The target is a putative nuclear receptor 2C2-associated protein from fleas (Pulicidae), annotated with the name Dufourea novaeangliae; the sequence may be a single domain. The site lies mostly on beta strands, mixing hydrophobic and charged side chains.

Target sequence: MTNILKEKKFQCRVSSIANLEIGLCGRAGMFDGQPDTCWRSDQGSPQWIYIIFEEPTTVSGFSMQFQGGFVGQECVVELLIEGLGIMSEPFYPEDNNLLQNFTLSQPQEVKYVRFVFGKSTDFYGRLIIYELLIR

Starting nanobody: QVQLVESGGRLVQTGGSLRLSCAASGDTEGILAMGWFRQAPGKEREFVAAIYLLDGSTYYADSVAGRFTISRDNAKNTVALQMNSLKPEDTAIYYCAAVSVGDTTPSYRYWGQGTQVTVSS

A model of the two together, with the target as the first chain:
């Protein structure tokens, strides 16, 4: 499975970053292929990530690696499709450190993908994500 | 939470030009994209054009590509639709739309009240 984020130009934004720590907590830590770098959110819910492609891009699924204990709950992936249409699907990460794969019900050509984490397994609502891949 | 107000619709002759404007107010910080739809009498509302606010990219329906241009004035929270080479089939009520991704799930699509464009032969 290829990671579209290595092939396509994109921008990423996140809801929060814990204490703005250099390189280890920022959003880039999800995409650098380094097992020790990650995005760490601040406290509170909801938290989100959005990916904006330079050109409309077909997406069929995604993969995430969390830190166990800081895993998203009540999660939704939102897609901005042609004609300002909005589609969304729930997804259900398990509370572990494994790279977990999620498949959309069908491939979609999108400009924008937003991952919304309504809650976290962490009491304070924090998320830790080591890798995010889009397929 | 987001209010959209269109202006600029009027009667214009075939081949003419017209510029529509849409001003956004309220909770505008979460707006990801803005655009225009239109509805001719007896037809369903159809997509016309969109601009994505984070990178400024634009997208057009095939029926208006090359004739219409969507643009944004970030300092004024205004989106404009420049319509050139107008045809009678462009006659419609034009609606501004915005997609807001604030903190709510799911995201919301907001609509203006519409502005009438009439293209005479």

Numbering is sequential along each chain, with no antibody scheme. The structures and effects on binding all come from computation rather than measurement.

Initially, binder F37, A50 and V99 gather around target L84, and binder D55 forms a salt bridge with target K111. Each round mutates the incumbent, the best design so far. Mutated residues are always the binder's, and the partners they touch are the target's.

## Round 1

A97L and S107M alter CDR3, where A97 grazes target L84, and S107 hydrogen-bonds to E78 and rests on I86. The pair is predicted to make the binder far more potent, and becomes the incumbent. L97 packs against target L84, while M107 keeps the backbone bond to E78 and lies across E78, L80 and I86. Burying more hydrophobic surface probably outweighs losing serine's side-chain bond.

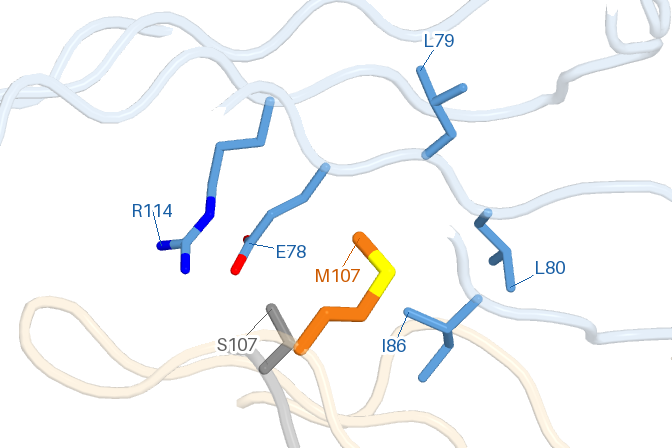
S107M beside target E78, L80 and I86, with the old side chain gray, the new one orange and target residues blue. Throughout, dashed lines are the polar contacts of just the one model drawn; the text counts only contacts that most of the models share.

## Round 2

L54I and Y59W in CDR2 accompany D103E in CDR3. L54 touches target R13, I52 and Y112, Y59 touches P56, and D103 skims W48. Complex formation seems essentially unaffected in the model, so the incumbent stays. I54 loses target R13, W59 adds E82, and E103 hydrogen-bonds to W48; these changes may be minor or may cancel.

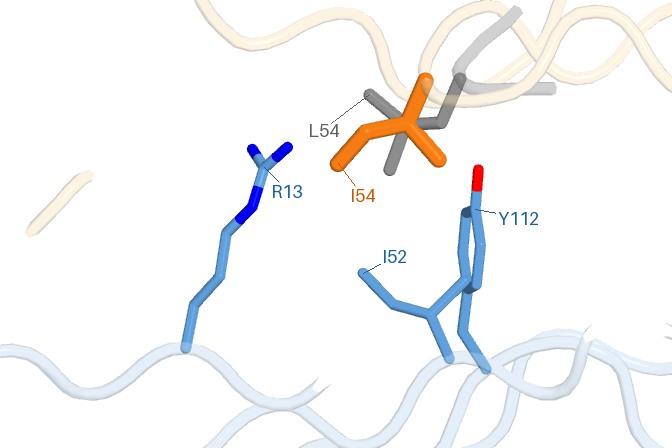
L54I with target R13, I52 and Y112.

## Round 3

L32V and A33L change CDR1, where L32 contacts target Y50 and Y112, and A33 brushes L80 and L84. The binder is expected to bind far less tightly, and both are dropped. No reliable pose emerges, so crowding by leucine at 33 is only a guess.

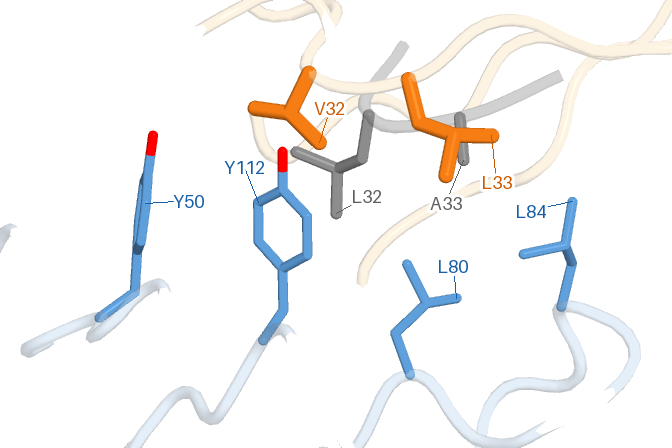
L32V and A33L with target Y50, L80, L84 and Y112.

## Round 4

L32M replaces the leucine against target Y50 and Y112, and A50W the CDR2 alanine against L84. Predicted potency falls sharply, and neither is kept. M32 loses target Y50. W50 spreads over target E82, G83 and L84 while binder Y52 loses L84, suggesting that tryptophan crowds its neighbor.

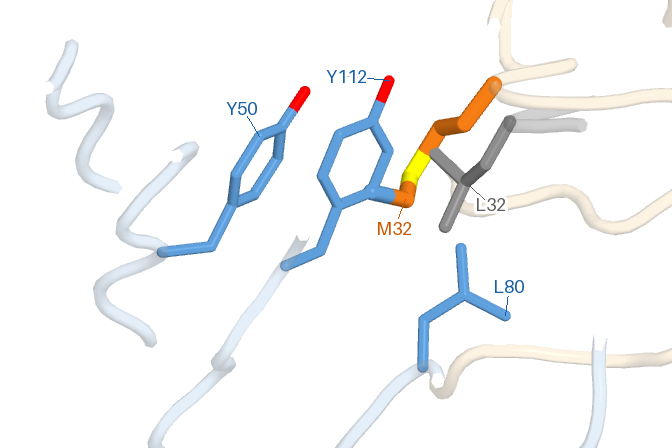
L32M with target Y50, L80 and Y112.

## Round 5

L54F, V101I and T104S change residues touching target R13, I52 and Y112 (L54), R114 (V101) and P46 (T104). Together they seem to favor the modelled complex, and become the incumbent. F54 holds target I52 and Y112, I101 adds Y50, and S104 eases off P46. Binder L32 trades Y50 and its backbone bond to Y112 for L80. Larger hydrophobic side chains may fit better, but credit cannot be divided.

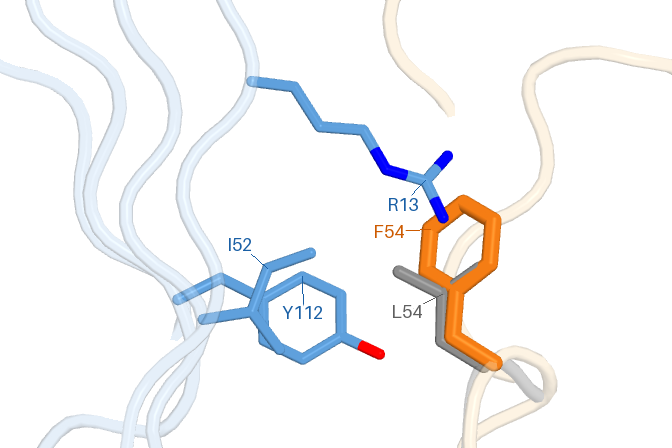
L54F with target R13, I52 and Y112.

## Round 6

F54Y adds a hydroxyl to the ring on target I52 and Y112; M107I replaces the methionine spanning E78, L79, L80 and I86. Much weaker binding is expected, and the incumbent stands. Y54 exchanges target Y112 for Q11, and I107 loses L79 and L80, perhaps because branched isoleucine lacks methionine's reach.

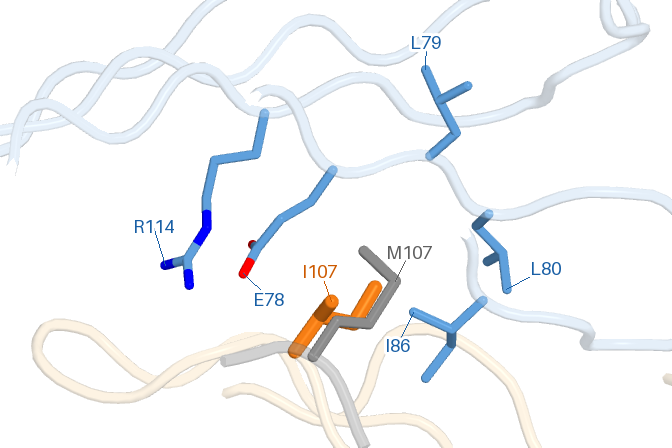
M107I with target E78, L79, L80 and I86.

## Round 7

L32Q and Y52T replace a leucine on target L80 and Y112 and a CDR2 tyrosine on L80, L84 and K111. The prediction is a far less potent binder, so both are discarded. Q32 retains only target Y112, and T52 just grazes K111. These polar replacements probably leave the hydrophobic patch poorly covered.

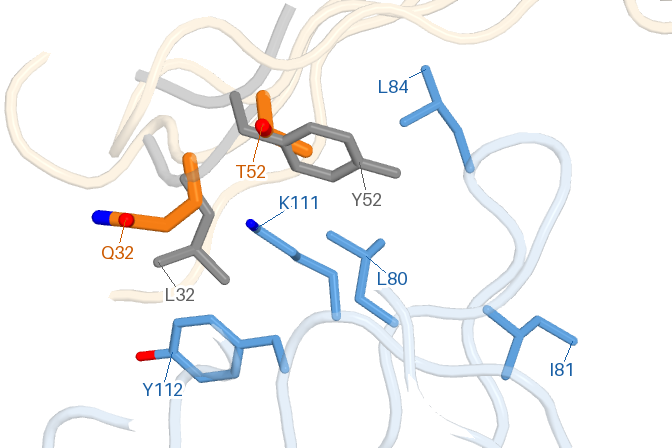
Y52T and L32Q with target L80, L84, K111 and Y112.

## Round 8

A33L and G35D enlarge CDR1 residues that both skim target L84. They seem to strongly disfavor the computed complex, and are dropped. Without a trustworthy pose the cause is uncertain, though bulk or charge could suit this greasy spot poorly.

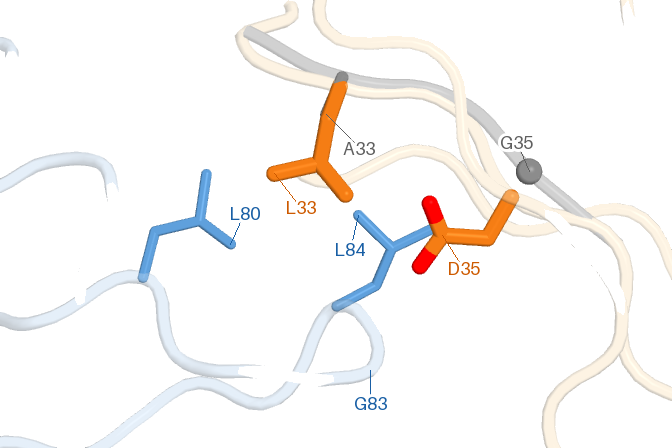
A33L and G35D laid onto the earlier design's pose, with target L80, G83 and L84.

## Round 9

F54Y alters the ring against target I52 and Y112, and T105E a CDR3 residue whose backbone bonds to R114. The binder is expected to bind less tightly, so the incumbent remains. E105 keeps that bond without gaining a salt bridge. Y54 again swaps target Y112 for Q11, possibly a poor exchange.

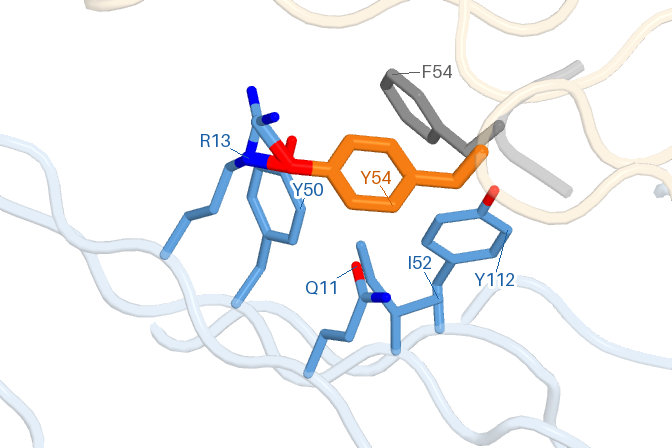
F54Y with target Q11, I52 and Y112.

## Round 10

Y52F removes a hydroxyl beside target L80, L84 and K111, while M107I replaces the methionine covering E78, L79, L80 and I86. The model suggests a less potent binder, and neither is kept. F52 preserves its contacts and adds target Y112, whereas I107 again loses L79 and L80, making it the likelier cause.

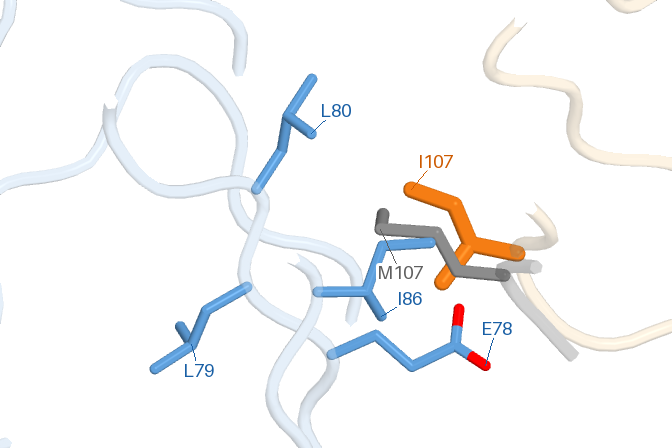
M107I with target E78, L79, L80 and I86.

## Round 11

G102E and Y108L change CDR3, where G102 makes a backbone bond to target R114 and Y108 brushes I86. They seem to disfavor complex formation in the prediction, and are discarded. Both contacts persist and so offer no explanation; the loop may need glycine's flexibility.

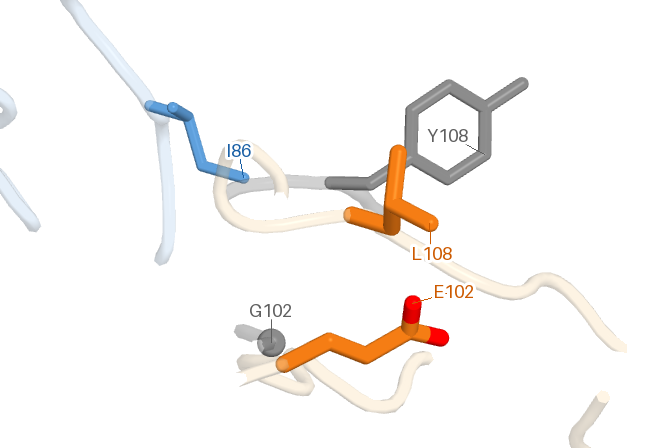
G102E and Y108L with target I86.

## Round 12

Y52F, F54N and M107I alter residues that all touch hydrophobic surface: target L80 and L84 (Y52), I52 and Y112 (F54), and L79, L80 and I86 (M107). Looser binding is expected, and the incumbent holds. F52 keeps its partners. N54 hydrogen-bonds to target Q11 but loses Y112, while I107 gains Y112 but loses L79 and L80, as does binder L32 with L80. The polar bond apparently cannot repay the lost packing.

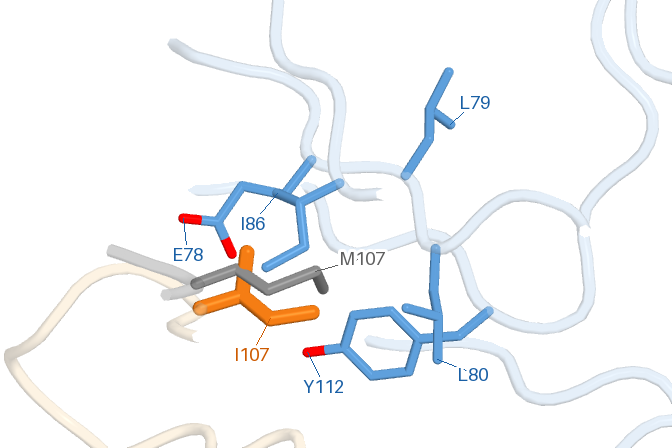
M107I with target E78, L79, L80, I86 and Y112.

## Round 13

L97W, G102R and Y108E replace residues that respectively pack on target L84, bond to R114 and skim I86. Computed potency drops steeply, and all are rejected. No dependable pose is found. Tryptophan might overfill the space by target L84, or arginine might repel R114.

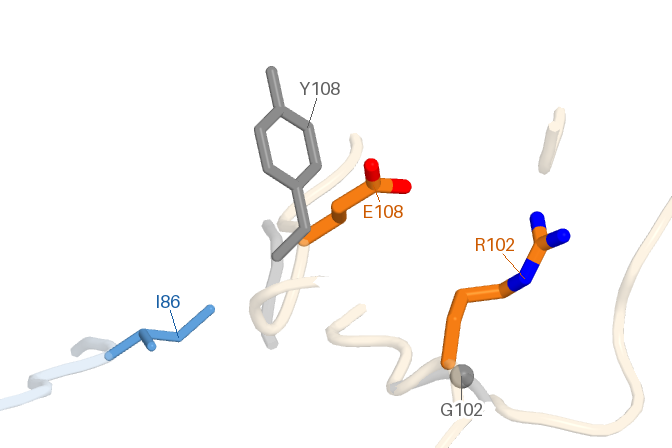
G102R and Y108E with target I86.

## Round 14

G35A adds a methyl where glycine grazes target L84, and Y59T removes the ring on P56. The modelled complex seems less favored, so the incumbent stays. A35 and binder A33 now pack on target L84, but T59 loses P56 and binder L32 loses L80. Either the missing ring or crowding could be responsible.

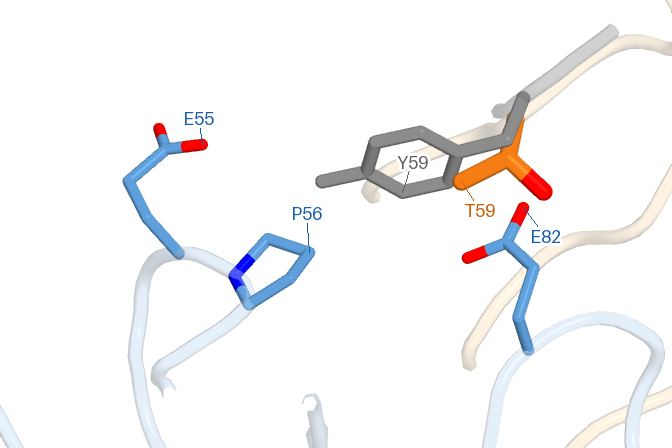
Y59T with target E55, P56 and E82.

## Round 15

L32D and F54Y add polarity to two residues on target Y112, with L32 also touching L80 and F54 touching I52. The binder is expected to bind far less tightly, and both are dropped. D32 hydrogen-bonds to target Y50 and Y112 but loses L80; Y54 bonds to Q11 but leaves Y112. Stripping water from aspartate probably costs more than these bonds return.

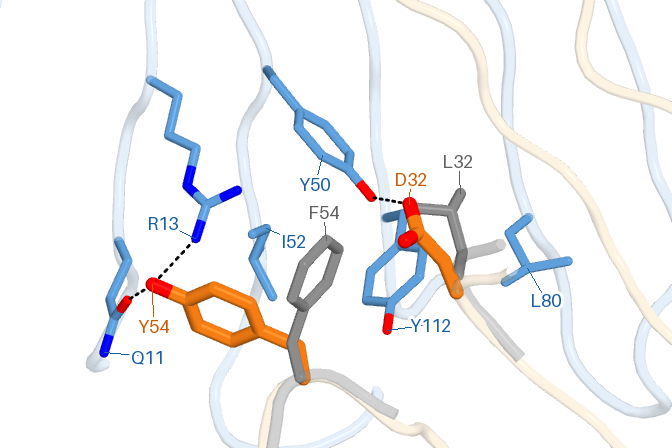
F54Y and L32D with target Q11, Y50, I52, L80 and Y112.

## Round 16

I101A and Y108T shrink two CDR3 residues: I101 packs on target Y50 and R114, and Y108 brushes I86. The pair is predicted to render the binder more potent, and becomes the incumbent. Both new residues make only glancing contact. However, binder L32 trades target L80 for Y50 and its backbone bond to Y112, and binder F54 gains R13. Removing bulk may let neighboring loops settle.

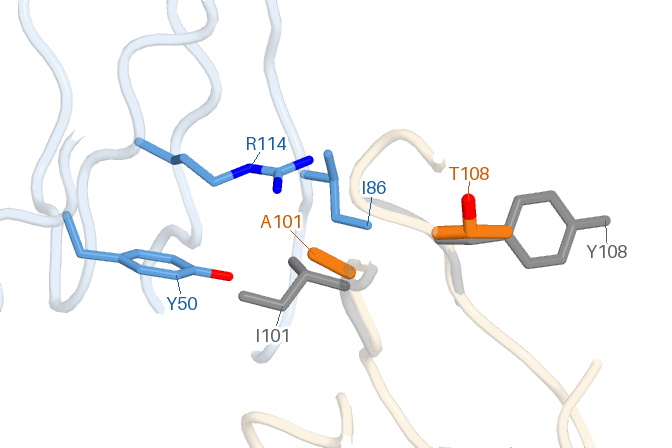
I101A and Y108T with target Y50, I86 and R114.

## Round 17

L32M changes the leucine on target Y50 and Y112, and D103Y the aspartate hydrogen-bonded to W48. Predicted complex formation seems about the same, so the incumbent is retained. M32 preserves leucine's contacts, while Y103 packs on target S15 and W48 and bonds to W48 through backbone. Methionine's apparent fit here points toward A50W as the trouble in round 4, although the background differs.

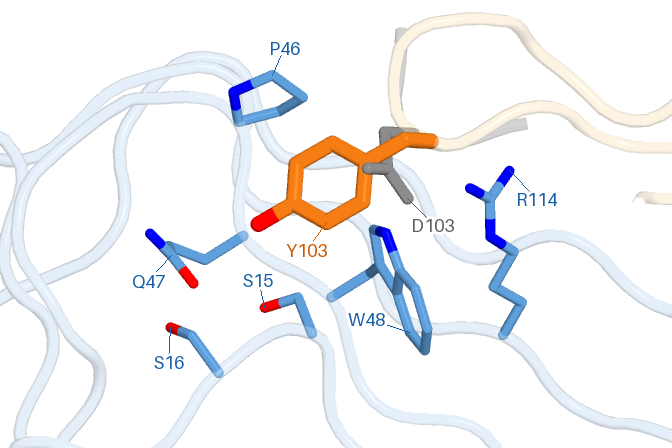
D103Y with target S15, P46 and W48.

## Round 18

G35V and T105I introduce branched hydrophobic side chains where G35 skims target L84 and T105 makes a backbone bond to R114. Far weaker binding is expected, and neither is kept. No pose can be trusted, but every replacement at 35 has appeared in a poorer design, hinting at limited room.

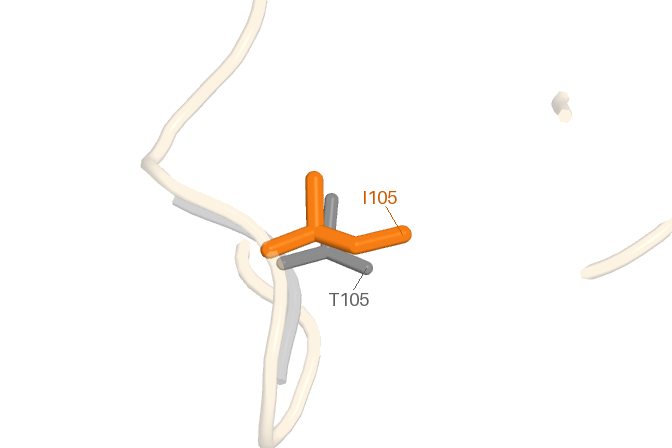
T105I, with no target residue close enough to be drawn.

## What the target wants

The best design comes from round 16 and carries L54F, A97L, V101A, T104S, S107M and Y108T. It has a confidently modelled interface and is predicted to bind far better than the start.

Final sequence: QVQLVESGGRLVQTGGSLRLSCAASGDTEGILAMGWFRQAPGKEREFVAAIYLFDGSTYYADSVAGRFTISRDNAKNTVALQMNSLKPEDTAIYYCLAVSAGDSTPMTRYWGQGTQVTVSS

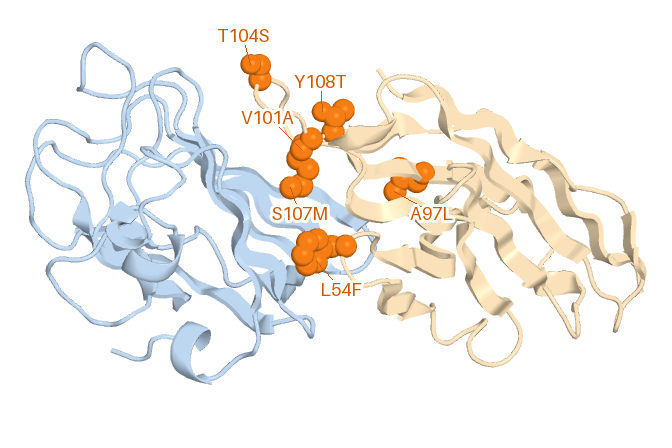
The final complex, with the target pale blue, the binder pale orange and side chains that differ from the start as orange spheres.

Because mutations always came in groups, individual preferences are inferences. The predictions favor hydrophobic cover for target L80, L84 and I86: leucine at binder 97, long, flexible methionine at 107 and an aromatic ring at 52, supported by F37 and V99. Target Y50, I52 and Y112 suit leucine or methionine at binder 32 and phenylalanine at 54.

Around this core, the favored design retains binder D55 and S57 against target K111, a ring at 59 on P56, and backbone bonds from 102 and 105 to R114 and from 107 to E78. Binder 103 appears tolerant, and small residues suffice at 101 and 108.

The predictions argue against enlarging binder A33, G35, A50 or G102, placing tryptophan at 97 or isoleucine at 107, and trading hydrophobic packing at 32, 52 or 54 for polar groups.